Engineer: An arginine stands among the glutamates on one helix of our site on TdcF, a bacterial reactive intermediate deaminase. The binder is an antibody Fv, with VH and VL each numbered sequentially.

The target is: MKREVVRVEPISTWLERWKAPASVVTCAGNMVFVSGLPPFDPATGEIAAGASIERQSELVMEQLKLCLVTAGASLDSVMKCNVFCTSAKHFATFNAVYARYFPKDPPTRIFVCIPEWTGPFDVEIDCIAMV

The starting design is: VH: EVQLVQSGAEVKKPGASVKVSCKASGYDFEYSSMYWVRQAPGQGLEWIGEINVYNRKANFNEKFKSRATLTVDTSTSTAYLELSSLRSEDTAVYYCARAYDDPYWGQGTLVTVSS VL: DIQMTQSPSSLSASVGDRVTITCKASQNIYYSLAWFQQKPGKAPKGLIRSADKLASGVPSRFSGSGSGTDFTLTISSLQPEDFATYYCQQDFTTPRTFGQGTKVEIK

The predicted pose of the binder on its target:
Amino acid sequence: MKREVVRVEPISTWLERWKAPASVVTCAGNMVFVSGLPPFDPATGEIAAGASIERQSELVMEQLKLCLVTAGASLDSVMKCNVFCTSAKHFATFNAVYARYFPKDPPTRIFVCIPEWTGPFDVEIDCIAMV
Amino acid sequence: EVQLVQSGAEVKKPGASVKVSCKASGYDFEYSSMYWVRQAPGQGLEWIGEINVYNRKANFNEKFKSRATLTVDTSTSTAYLELSSLRSEDTAVYYCARAYDDPYWGQGTLVTVSS
Amino acid sequence: DIQMTQSPSSLSASVGDRVTITCKASQNIYYSLAWFQQKPGKAPKGLIRSADKLASGVPSRFSGSGSGTDFTLTISSLQPEDFATYYCQQDFTTPRTFGQGTKVEIK
């Protein structure tokens, strides 16, 4: 297998500062894997601690889009998204934002609520896409 | 109920330093960020900087970067702004506010810099 | 730095009037725009977040609209307690910047 790591700046640098032992994007063949990422504030490179669910959702979706484009993919080529949140009460707000990025024929998805989280944020998404 | 309570008014001479406190209550202080903003008499609002409480990382308006220090004490849920090398034009009301588009501001701290 | 320009800088209105204040950003800030109200001698108070989301406890006569570079705060029926100065603020980039303010006065 020829797994390649794709750096997505500035996110790759921010993830390294956060000390997460993960690559932002990996590719093999025509498959693209995008990491789940905290909602970084693009102005500072810090997690947008205290931001609204709508703002956090927008941030993670914009990061996903940037990662896909950098890897030569697009939102239209996404096969699967995994969505994690801190509470089921965020479902409607997240979906309203998410639908703006997948307006028709959305990819397969799981939406899961977890009881604990390792950082100051409420929403995270990863995906698998093809080129 | 979210509250941000700031320390009292200060009078300082040029060249001195001032440290303004902002005690937070009613929310998860450790999982938040805090803005600091000032307003000179008769003037508009000017962002000084912000601190991410979780990791203590601060970001500053370049105008203040060499003279301002932002810190937090999570055991007392208190944020601090220290501004050094004060000048008369630093006379203003200093506010803390929860970061991003949050409706909660402190009551303000008047800092007067005069000879 | 992103410059925020409000119009008008002041206005006079009567109770019951519809009031519109605009805010223009020097570059695209998407929806990263908040509106604040400040009465004399008081701290600013948040009204609108993310361009059009009403803050908790704010009366429904306040509304926000716009995206990109052009934003509007509307008060549908002005009340006596609404005479104040209004500020827009962007938080899309650092430094976070405010408009110069719009003073709403009684006619």
């Amino acid at each position: 297998m020829k797994r390649e790591v794709v750096r997505v700046e500035p996110i790759s640098t921010w993830l390294e500062r956060w000390k997460a032992p993960a690559s932002v994007v990996t590719c093999a063949g025509n498959m693209v894997f995008v990491s789940g990422l905290p909602p970084f504030d693009p102005a500072t490179g810090e997690i947008a601690a205290g931001a609204s669910i709508e703002r956090q959702s927008e941030l993670v979706m914009e990061q996903l889009k940037l990662c896909l484009v950098t890897a030569g993919a697009s939102l239209d080529s996404v096969m699967k998204c995994n969505v994690f949140c801190t509470s089921a009460k965020h479902f409607a707000t997240f979906n309203a934002v998410y639908a703006r990025y997948f307006p028709k024929d959305p990819p397969t998805r799981i939406f899961v609520c977890i009881p604990e989280w390792t950082g100051p944020f409420d929403v995270e998404i990863d995906c698998i896409a093809m080129v | 109920e979210v509250q941000l309570v700031q320390s009292g008014a200060e009078v300082k001479k040029p060249g001195a330093s001032v440290k303004v406190s902002c005690k937070a209550s009613g929310y998860d202080f450790e999982y938040s960020s805090m803005y600091w903003v000032r307003q000179a008499p008769g003037q508009g609002l000017e962002w000084i900087g912000e601190i991410n409480v979780y990791n203590r990382k601060a970001n500053f308006n370049e105008k203040f970067k060499s003279r301002a220090t932002l810190t937090v004490d999570t055991s007392t849920s208190t944020a601090y702004l220290e501004l050094s090398s004060l000048r008369s034009e630093d006379t203003a009301v200093y506010y803390c506010a929860r970061a991003y588009d949050d409706p909660y501001w402190g009551q303000g701290t008047l800092v007067t810099v005069s000879s | 730095d992103i410059q925020m320009t409000q119009s008008p800088s002041s206005l006079s209105a009567s109770v019951g009037d519809r009031v519109t204040i605009t805010c223009k950003a020097s570059q695209n800030i998407y929806y990263s725009l908040a509106w604040f109200q400040q009465k004399p001698g008081k701290a600013p108070k948040g009204l609108i977040r993310s361009a059009d989301k009403l803050a908790s406890g704010v009366p429904s006569r306040f509304s926000g609209s716009g995206s990109g570079t052009d934003f509007t705060l509307t008060i549908s029926s002005l009340q006596p307690e609404d005479f104040a100065t209004y500020y827009c603020q962007q938080d899309f980039t650092t430094p976070r910047t405010f408009g110069q303010g719009t003073k709403v006065e009684i006619k």

How should I read the comparisons?

Analyst: The structures, and whether binding rises or falls, are computed predictions that no measurement has confirmed. Each design is compared with the reference, meaning the best design so far. Binder residues are marked VH or VL, and all others belong to the target.

Engineer: What happens with VH Tyr100 to Phe in CDR-H3, plus VL Arg49 to Tyr in the framework?

Analyst: The design underperforms in silico. VH Tyr100 hydrogen-bonds to Asp41 and rests against Ala48 and Ala51, while VL Arg49 only grazes Ser52 and Glu54. The variant cannot be placed reliably. Losing the tyrosine hydroxyl is a plausible cost, but neither mutation is isolated.

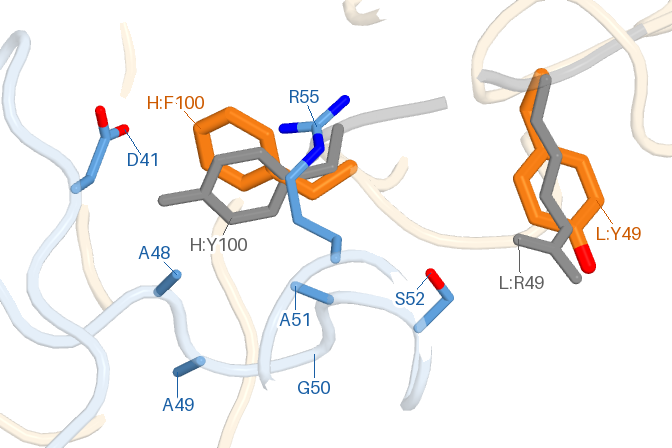
VH Tyr100 to Phe and VL Arg49 to Tyr near Asp41 and Ser52, with old side chains gray, new ones orange and target residues blue. Here and below, any dashes link polar atoms that lie close in one sampled model; the text goes by what most predictions agree on, which may be fewer bonds.

Engineer: And VL Lys53 to Arg, in CDR-L2?

Analyst: Computed binding goes up sharply, and this becomes the reference. The lysine forms a salt bridge with Glu54, whereas the arginine sits near the like-charged Arg100, which hardly explains a gain. However, VL Arg49 now lies against Glu54 and pairs with Glu58, despite approaching Arg55, the arginine on that helix. The benefit may be indirect.

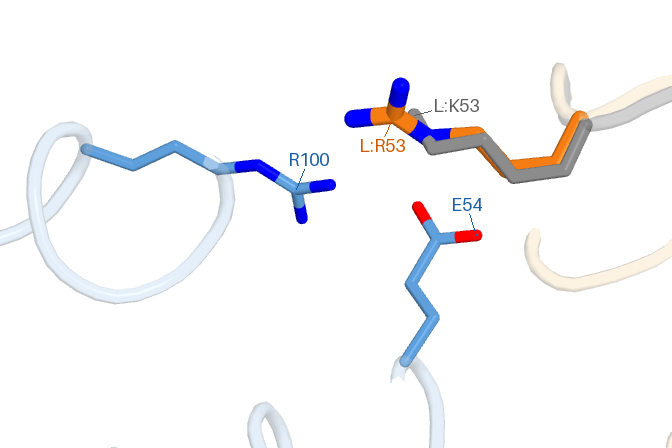
VL Lys53 to Arg, beside target Glu54 and Arg100.

Engineer: How about VL Thr94 to Trp, in CDR-L3?

Analyst: It is expected to hurt badly. The threonine just brushes Ala43 and Thr44, and with tryptophan no dependable binding mode emerges. The rigid indole may be too large for the space beside this loop.

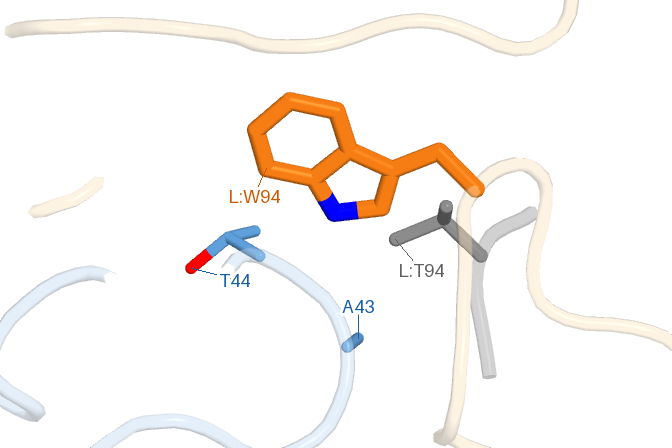
VL Thr94 to Trp, with target Ala43 and Thr44.

Engineer: Suppose we combine VH Asn52 to Leu, VH Tyr54 to Arg, VH Asn59 to Leu and VL Phe92 to Leu.

Analyst: The modelled interface deteriorates severely. In the reference's CDR-H2, VH Asn52 and VH Tyr54 hydrogen-bond to the backbones of Ile47 and Thr118 respectively, and VH Asn59 leans on Thr44. VL Phe92 skims Pro42 and Ala43. The variant's placement is uncertain, so I cannot apportion the blame.

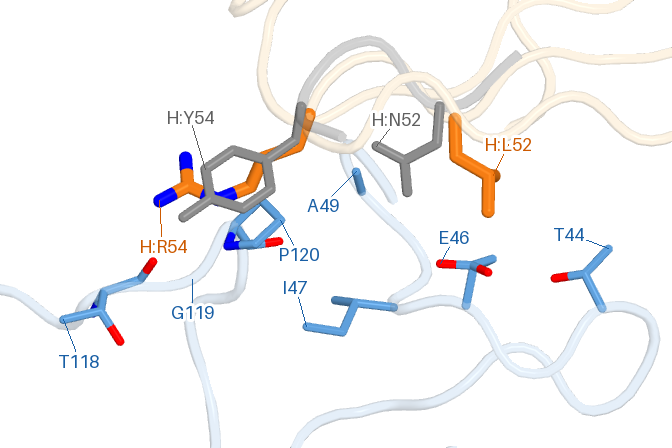
VH Tyr54 to Arg and VH Asn52 to Leu, near target Ile47, Thr118 and Pro120.

Engineer: What does VL Ser50 to Thr do in CDR-L2?

Analyst: The predicted effect is strongly negative. The serine makes only glancing contact with Arg55 and Glu58, and the variant has no trustworthy fit. An extra methyl group might crowd the helix, though the contacts do not establish that.

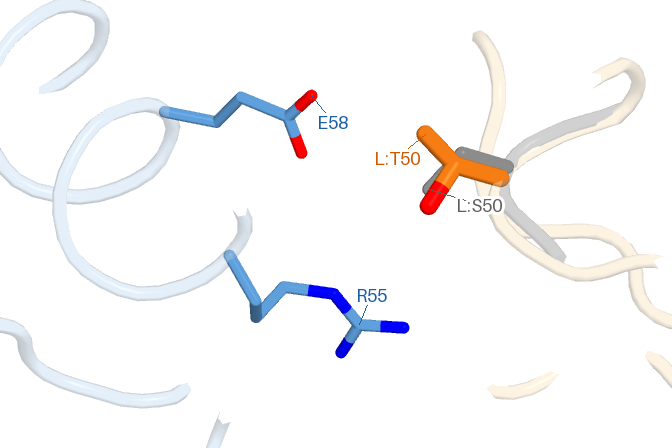
VL Ser50 to Thr, next to target Arg55 and Glu58.

Engineer: And VH Tyr31 to Arg in CDR-H1, together with VH Tyr54 to Trp?

Analyst: This outperforms the reference in silico, and both mutations carry forward. VH Arg31 keeps the main-chain bond to Gly50 and the contact with Pro120, adding hydrogen bonds to the backbones of Gly119 and Phe121. Arginine's donors suit exposed loop carbonyls. VH Trp54 gives up the Thr118 bond but still covers Gly119 and Pro120. Elsewhere, VH Ser33 gains a bond to the Ala49 backbone and VL Arg49 loses its Glu58 bridge. Either mutation could contribute to the gain.

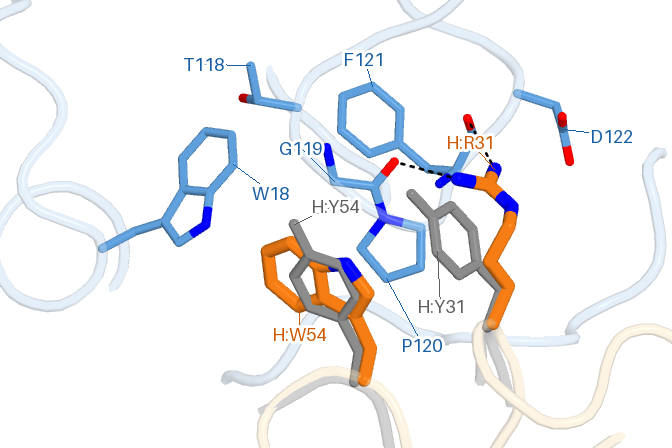
VH Tyr31 to Arg and VH Tyr54 to Trp, around target Gly119, Pro120 and Phe121.

Engineer: What about VH Asp101 to Trp in CDR-H3, with VL Phe92 to Tyr in CDR-L3?

Analyst: Computed binding drops steeply. VH Asp101 hydrogen-bonds to Ser52 and forms a salt bridge with Arg55, while VL Phe92 is peripheral. No reliable complex emerges. Replacing a small acid with a bulky ring is the likelier cause, although the mutations come together.

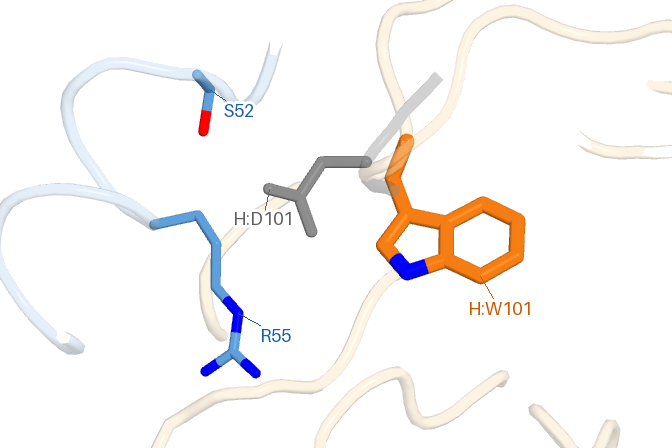
VH Asp101 to Trp, with target Ser52 and Arg55.

Engineer: How does VH Asn55 to Tyr fare in CDR-H2?

Analyst: The predicted effect is neutral, so the reference stays. A hydrogen bond to Glu46 gives way to ring contact with Ile47 and Pro120. VL Arg49 regains Glu58, while VH Ser33 loses its Ala49 bond. These exchanges seem to cancel.

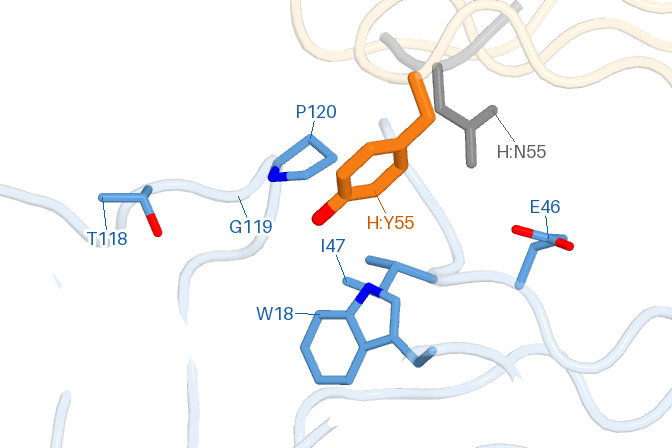
VH Asn55 to Tyr, among target Glu46, Ile47 and Pro120.

Engineer: And VH Arg31 to Ile?

Analyst: That underperforms by a wide margin in silico. Isoleucine still touches Pro120, but the hydrogen bonds to Gly50, Gly119 and Phe121 disappear. Even with VL Arg49 bridging to Glu58 again, nonpolar contact appears to be a poor substitute here.

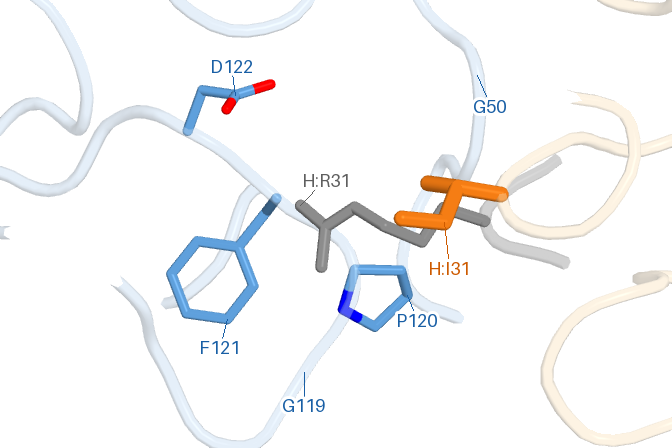
VH Arg31 to Ile, near target Gly50, Gly119, Pro120 and Phe121.

Engineer: What comes of VH Asn52 to Tyr?

Analyst: Computed binding is about level, and the mutation is not kept. Tyrosine trades the Ile47 backbone bond for a hydrogen bond to Thr44 and contact with Glu46. VH Asn59 leaves Thr44, and VL Arg49 recovers Glu58. This position apparently has more than one way to meet the loop.

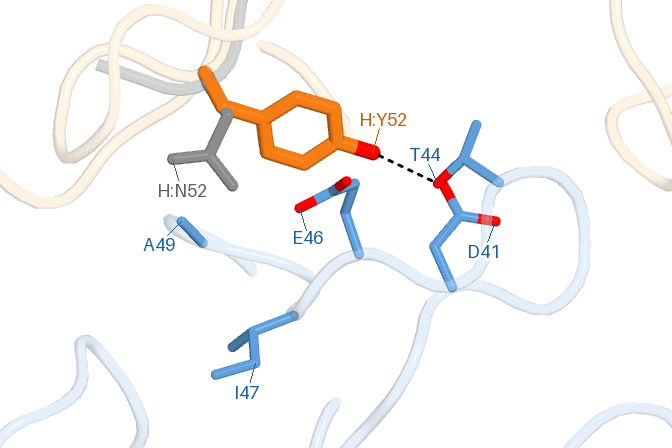
VH Asn52 to Tyr, beside target Thr44, Glu46 and Ile47.

Engineer: Take VH Asn52 to His, VH Trp54 to Arg, VH Asp101 to Tyr and VL Ser50 to His together.

Analyst: They are expected to hurt a great deal. The design removes the ring over Gly119 and Pro120 and the acid facing Arg55, alters the partner of Ile47, and enlarges a residue beside the helix. Its binding geometry is unresolved, and any of these could matter.

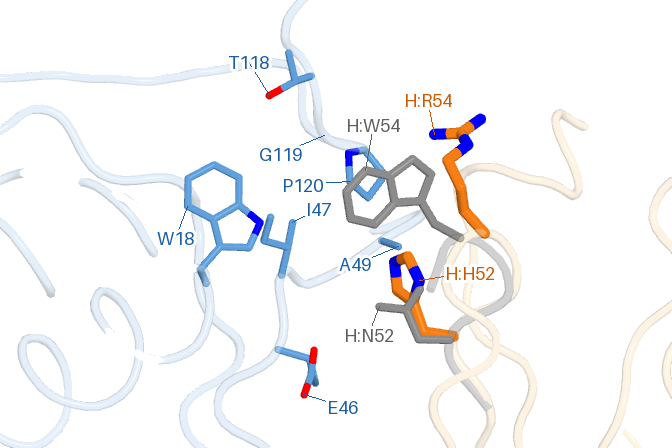
VH Trp54 to Arg and VH Asn52 to His, with target Ile47, Gly119 and Pro120.

Engineer: What about VH Asp101 to Gln with VL Arg96 to His, in CDR-L3?

Analyst: The modelled interface deteriorates greatly. The original residues form salt bridges, VH Asp101 with Arg55 and VL Arg96 with Asp41. Glutamine is neutral and histidine mostly so, which suggests lost charge pairing, but there is no credible new structure to check.

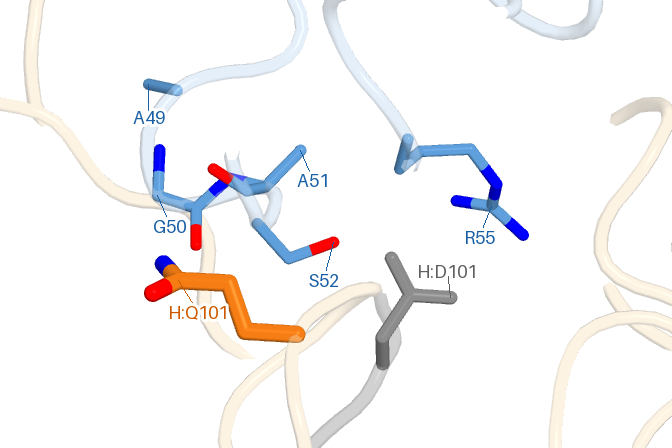
VH Asp101 to Gln, near target Ser52 and Arg55.

Engineer: And VH Arg31 to Met with VH Trp54 to Phe?

Analyst: The predicted effect is large and negative. Methionine cannot supply arginine's side-chain hydrogen bonds to Gly119 and Phe121, and phenylalanine offers Pro120 a smaller ring. Both explanations are inferences, since the variant finds no settled orientation.

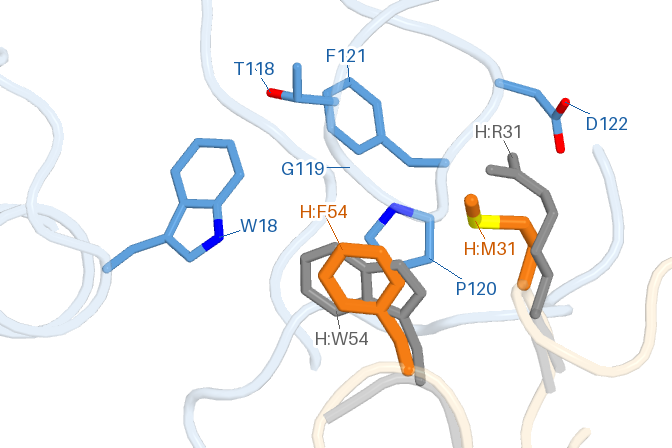
VH Arg31 to Met and VH Trp54 to Phe, around target Gly119, Pro120 and Phe121.

Engineer: What does VH Asp101 to Ser do alone?

Analyst: Computed binding falls a long way. Serine holds neither Ser52 nor Arg55, and VL Asp91 also loses its salt bridge to Arg55. New contacts from VL Arg49 to Ser52 and VL Arg53 to Glu54 do not compensate. The aspartate may therefore help organize its surroundings as well as make its own bonds.

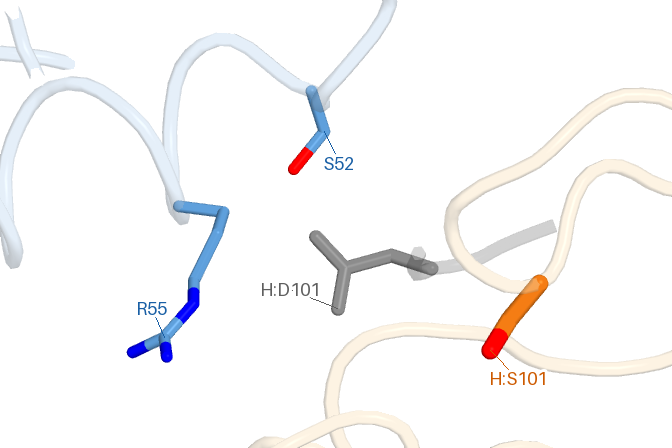
VH Asp101 to Ser, beside target Ser52 and Arg55.

Engineer: How about VH Arg31 to Gly?

Analyst: It underperforms heavily in silico, with no convincing docked arrangement. Glycine has no side chain to reach Gly119, Pro120 or Phe121, and its flexibility may also loosen CDR-H1.

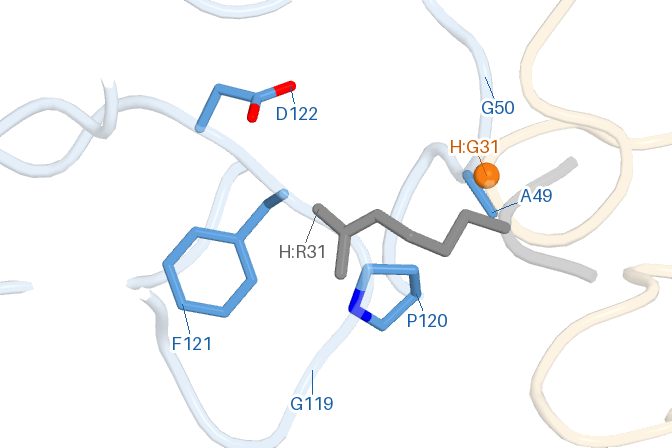
VH Arg31 to Gly, with target Gly50, Gly119, Pro120 and Phe121.

Engineer: Consider VL Tyr30 to Lys, VL Tyr31 to Phe and VL Ser32 to Tyr in CDR-L1, plus VL Thr94 to Leu.

Analyst: The modelled interface improves, making this the reference. Those CDR-L1 positions previously have no stable contact. Now VL Lys30 forms a salt bridge with Glu62, VL Phe31 lies along Glu58 and Glu62, and VL Tyr32 nestles against Pro42, Arg55 and Leu59. VL Leu94 settles on Ala43 and Thr44.

Nearby, VL Ser50 bonds to Arg55, VL Arg53 meets Arg100 and VL Phe92 meets Pro42. In exchange, VH Asn52 loses its Ile47 bond, VH Asn59 its Thr44 contact and VH Asp101 its Arg55 salt bridge. Broader VL coverage probably outweighs those losses, though no single mutation can take the credit.

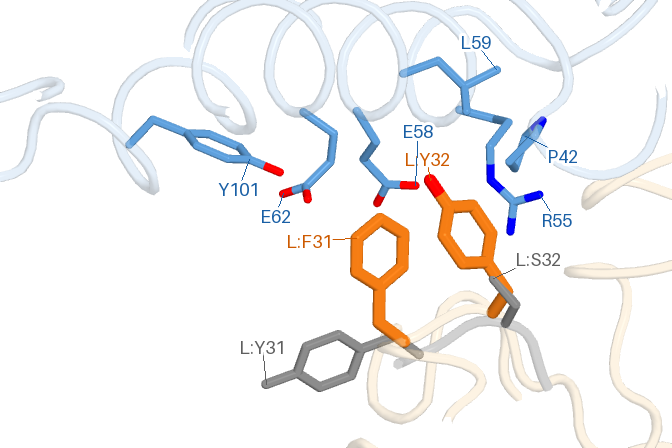
VL Ser32 to Tyr and VL Tyr31 to Phe, near target Pro42, Arg55, Glu58, Leu59 and Glu62.

Engineer: And VH Asp101 to Phe, VL Phe31 to Tyr, VL Tyr32 to Phe and VL Arg96 to Val?

Analyst: Computed binding goes down sharply. VH Phe101 abandons Ser52 and Arg55, and VL Val96 cannot pair with Asp41. VL Tyr31 retains Glu58 but not Glu62, while VL Phe32 keeps the same neighbors. The bond from VL Ser50 to Arg55 and the contact from VL Arg53 to Arg100 also go. I suspect the removed charged residues most, without being able to separate them.

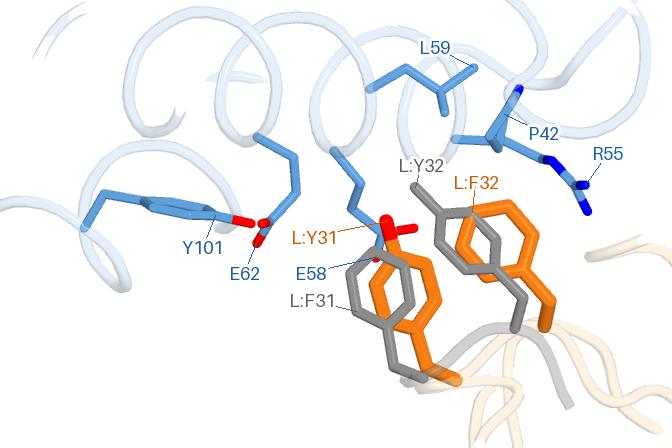
VL Tyr32 to Phe and VL Phe31 to Tyr, near target Pro42, Arg55, Glu58, Leu59 and Glu62.

Engineer: Which design is best overall?

Analyst: The one carrying Arg31 and Trp54 in VH, and Lys30, Phe31, Tyr32, Arg53 and Leu94 in VL. It far outperforms the start in silico, and its interface is predicted with confidence.

Its sequence is: VH: EVQLVQSGAEVKKPGASVKVSCKASGYDFERSSMYWVRQAPGQGLEWIGEINVWNRKANFNEKFKSRATLTVDTSTSTAYLELSSLRSEDTAVYYCARAYDDPYWGQGTLVTVSS VL: DIQMTQSPSSLSASVGDRVTITCKASQNIKFYLAWFQQKPGKAPKGLIRSADRLASGVPSRFSGSGSGTDFTLTISSLQPEDFATYYCQQDFTLPRTFGQGTKVEIK

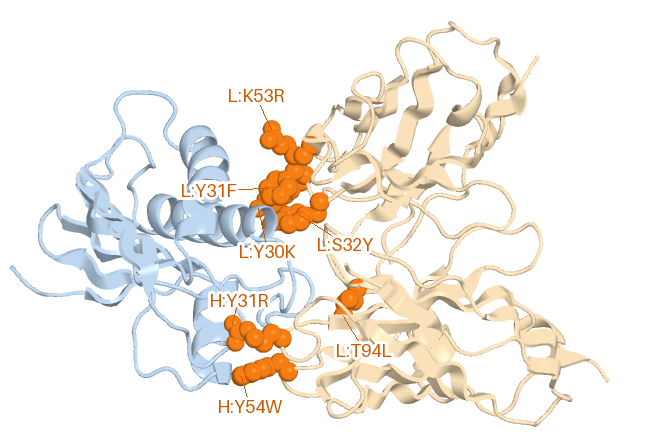
The whole final complex, with the target pale blue, the binder pale orange and side chains that differ from the start as orange spheres.

Engineer: So what does this target want from a binder?

Analyst: The predictions favor a polar center, with VH Tyr100 and VL Arg96 addressing Asp41, VL Asp91 pairing with Arg55, and VH Asp101 bonding to Ser52 alongside Arg55. At the Pro120 loop, they favor a long hydrogen-bond donor, VH Arg31, accompanied by an aromatic ring at VH 54. Along the acidic helix, they favor basic residues at VL 30, 49 and 53, with rings at VL 31 and 32. In the best design, VL Arg49 bridges to Glu54 and Glu58, and VL Arg53 also reaches Glu54. Much of this support comes from modelled contacts and grouped mutations.

VH 52 and VH 55 each accept tyrosine without predicted gain. The clearest things to avoid are replacing VH Asp101, putting isoleucine or glycine at VH 31, enlarging VL Ser50 even to threonine, and placing tryptophan at VL 94, where the smaller leucine is accommodated.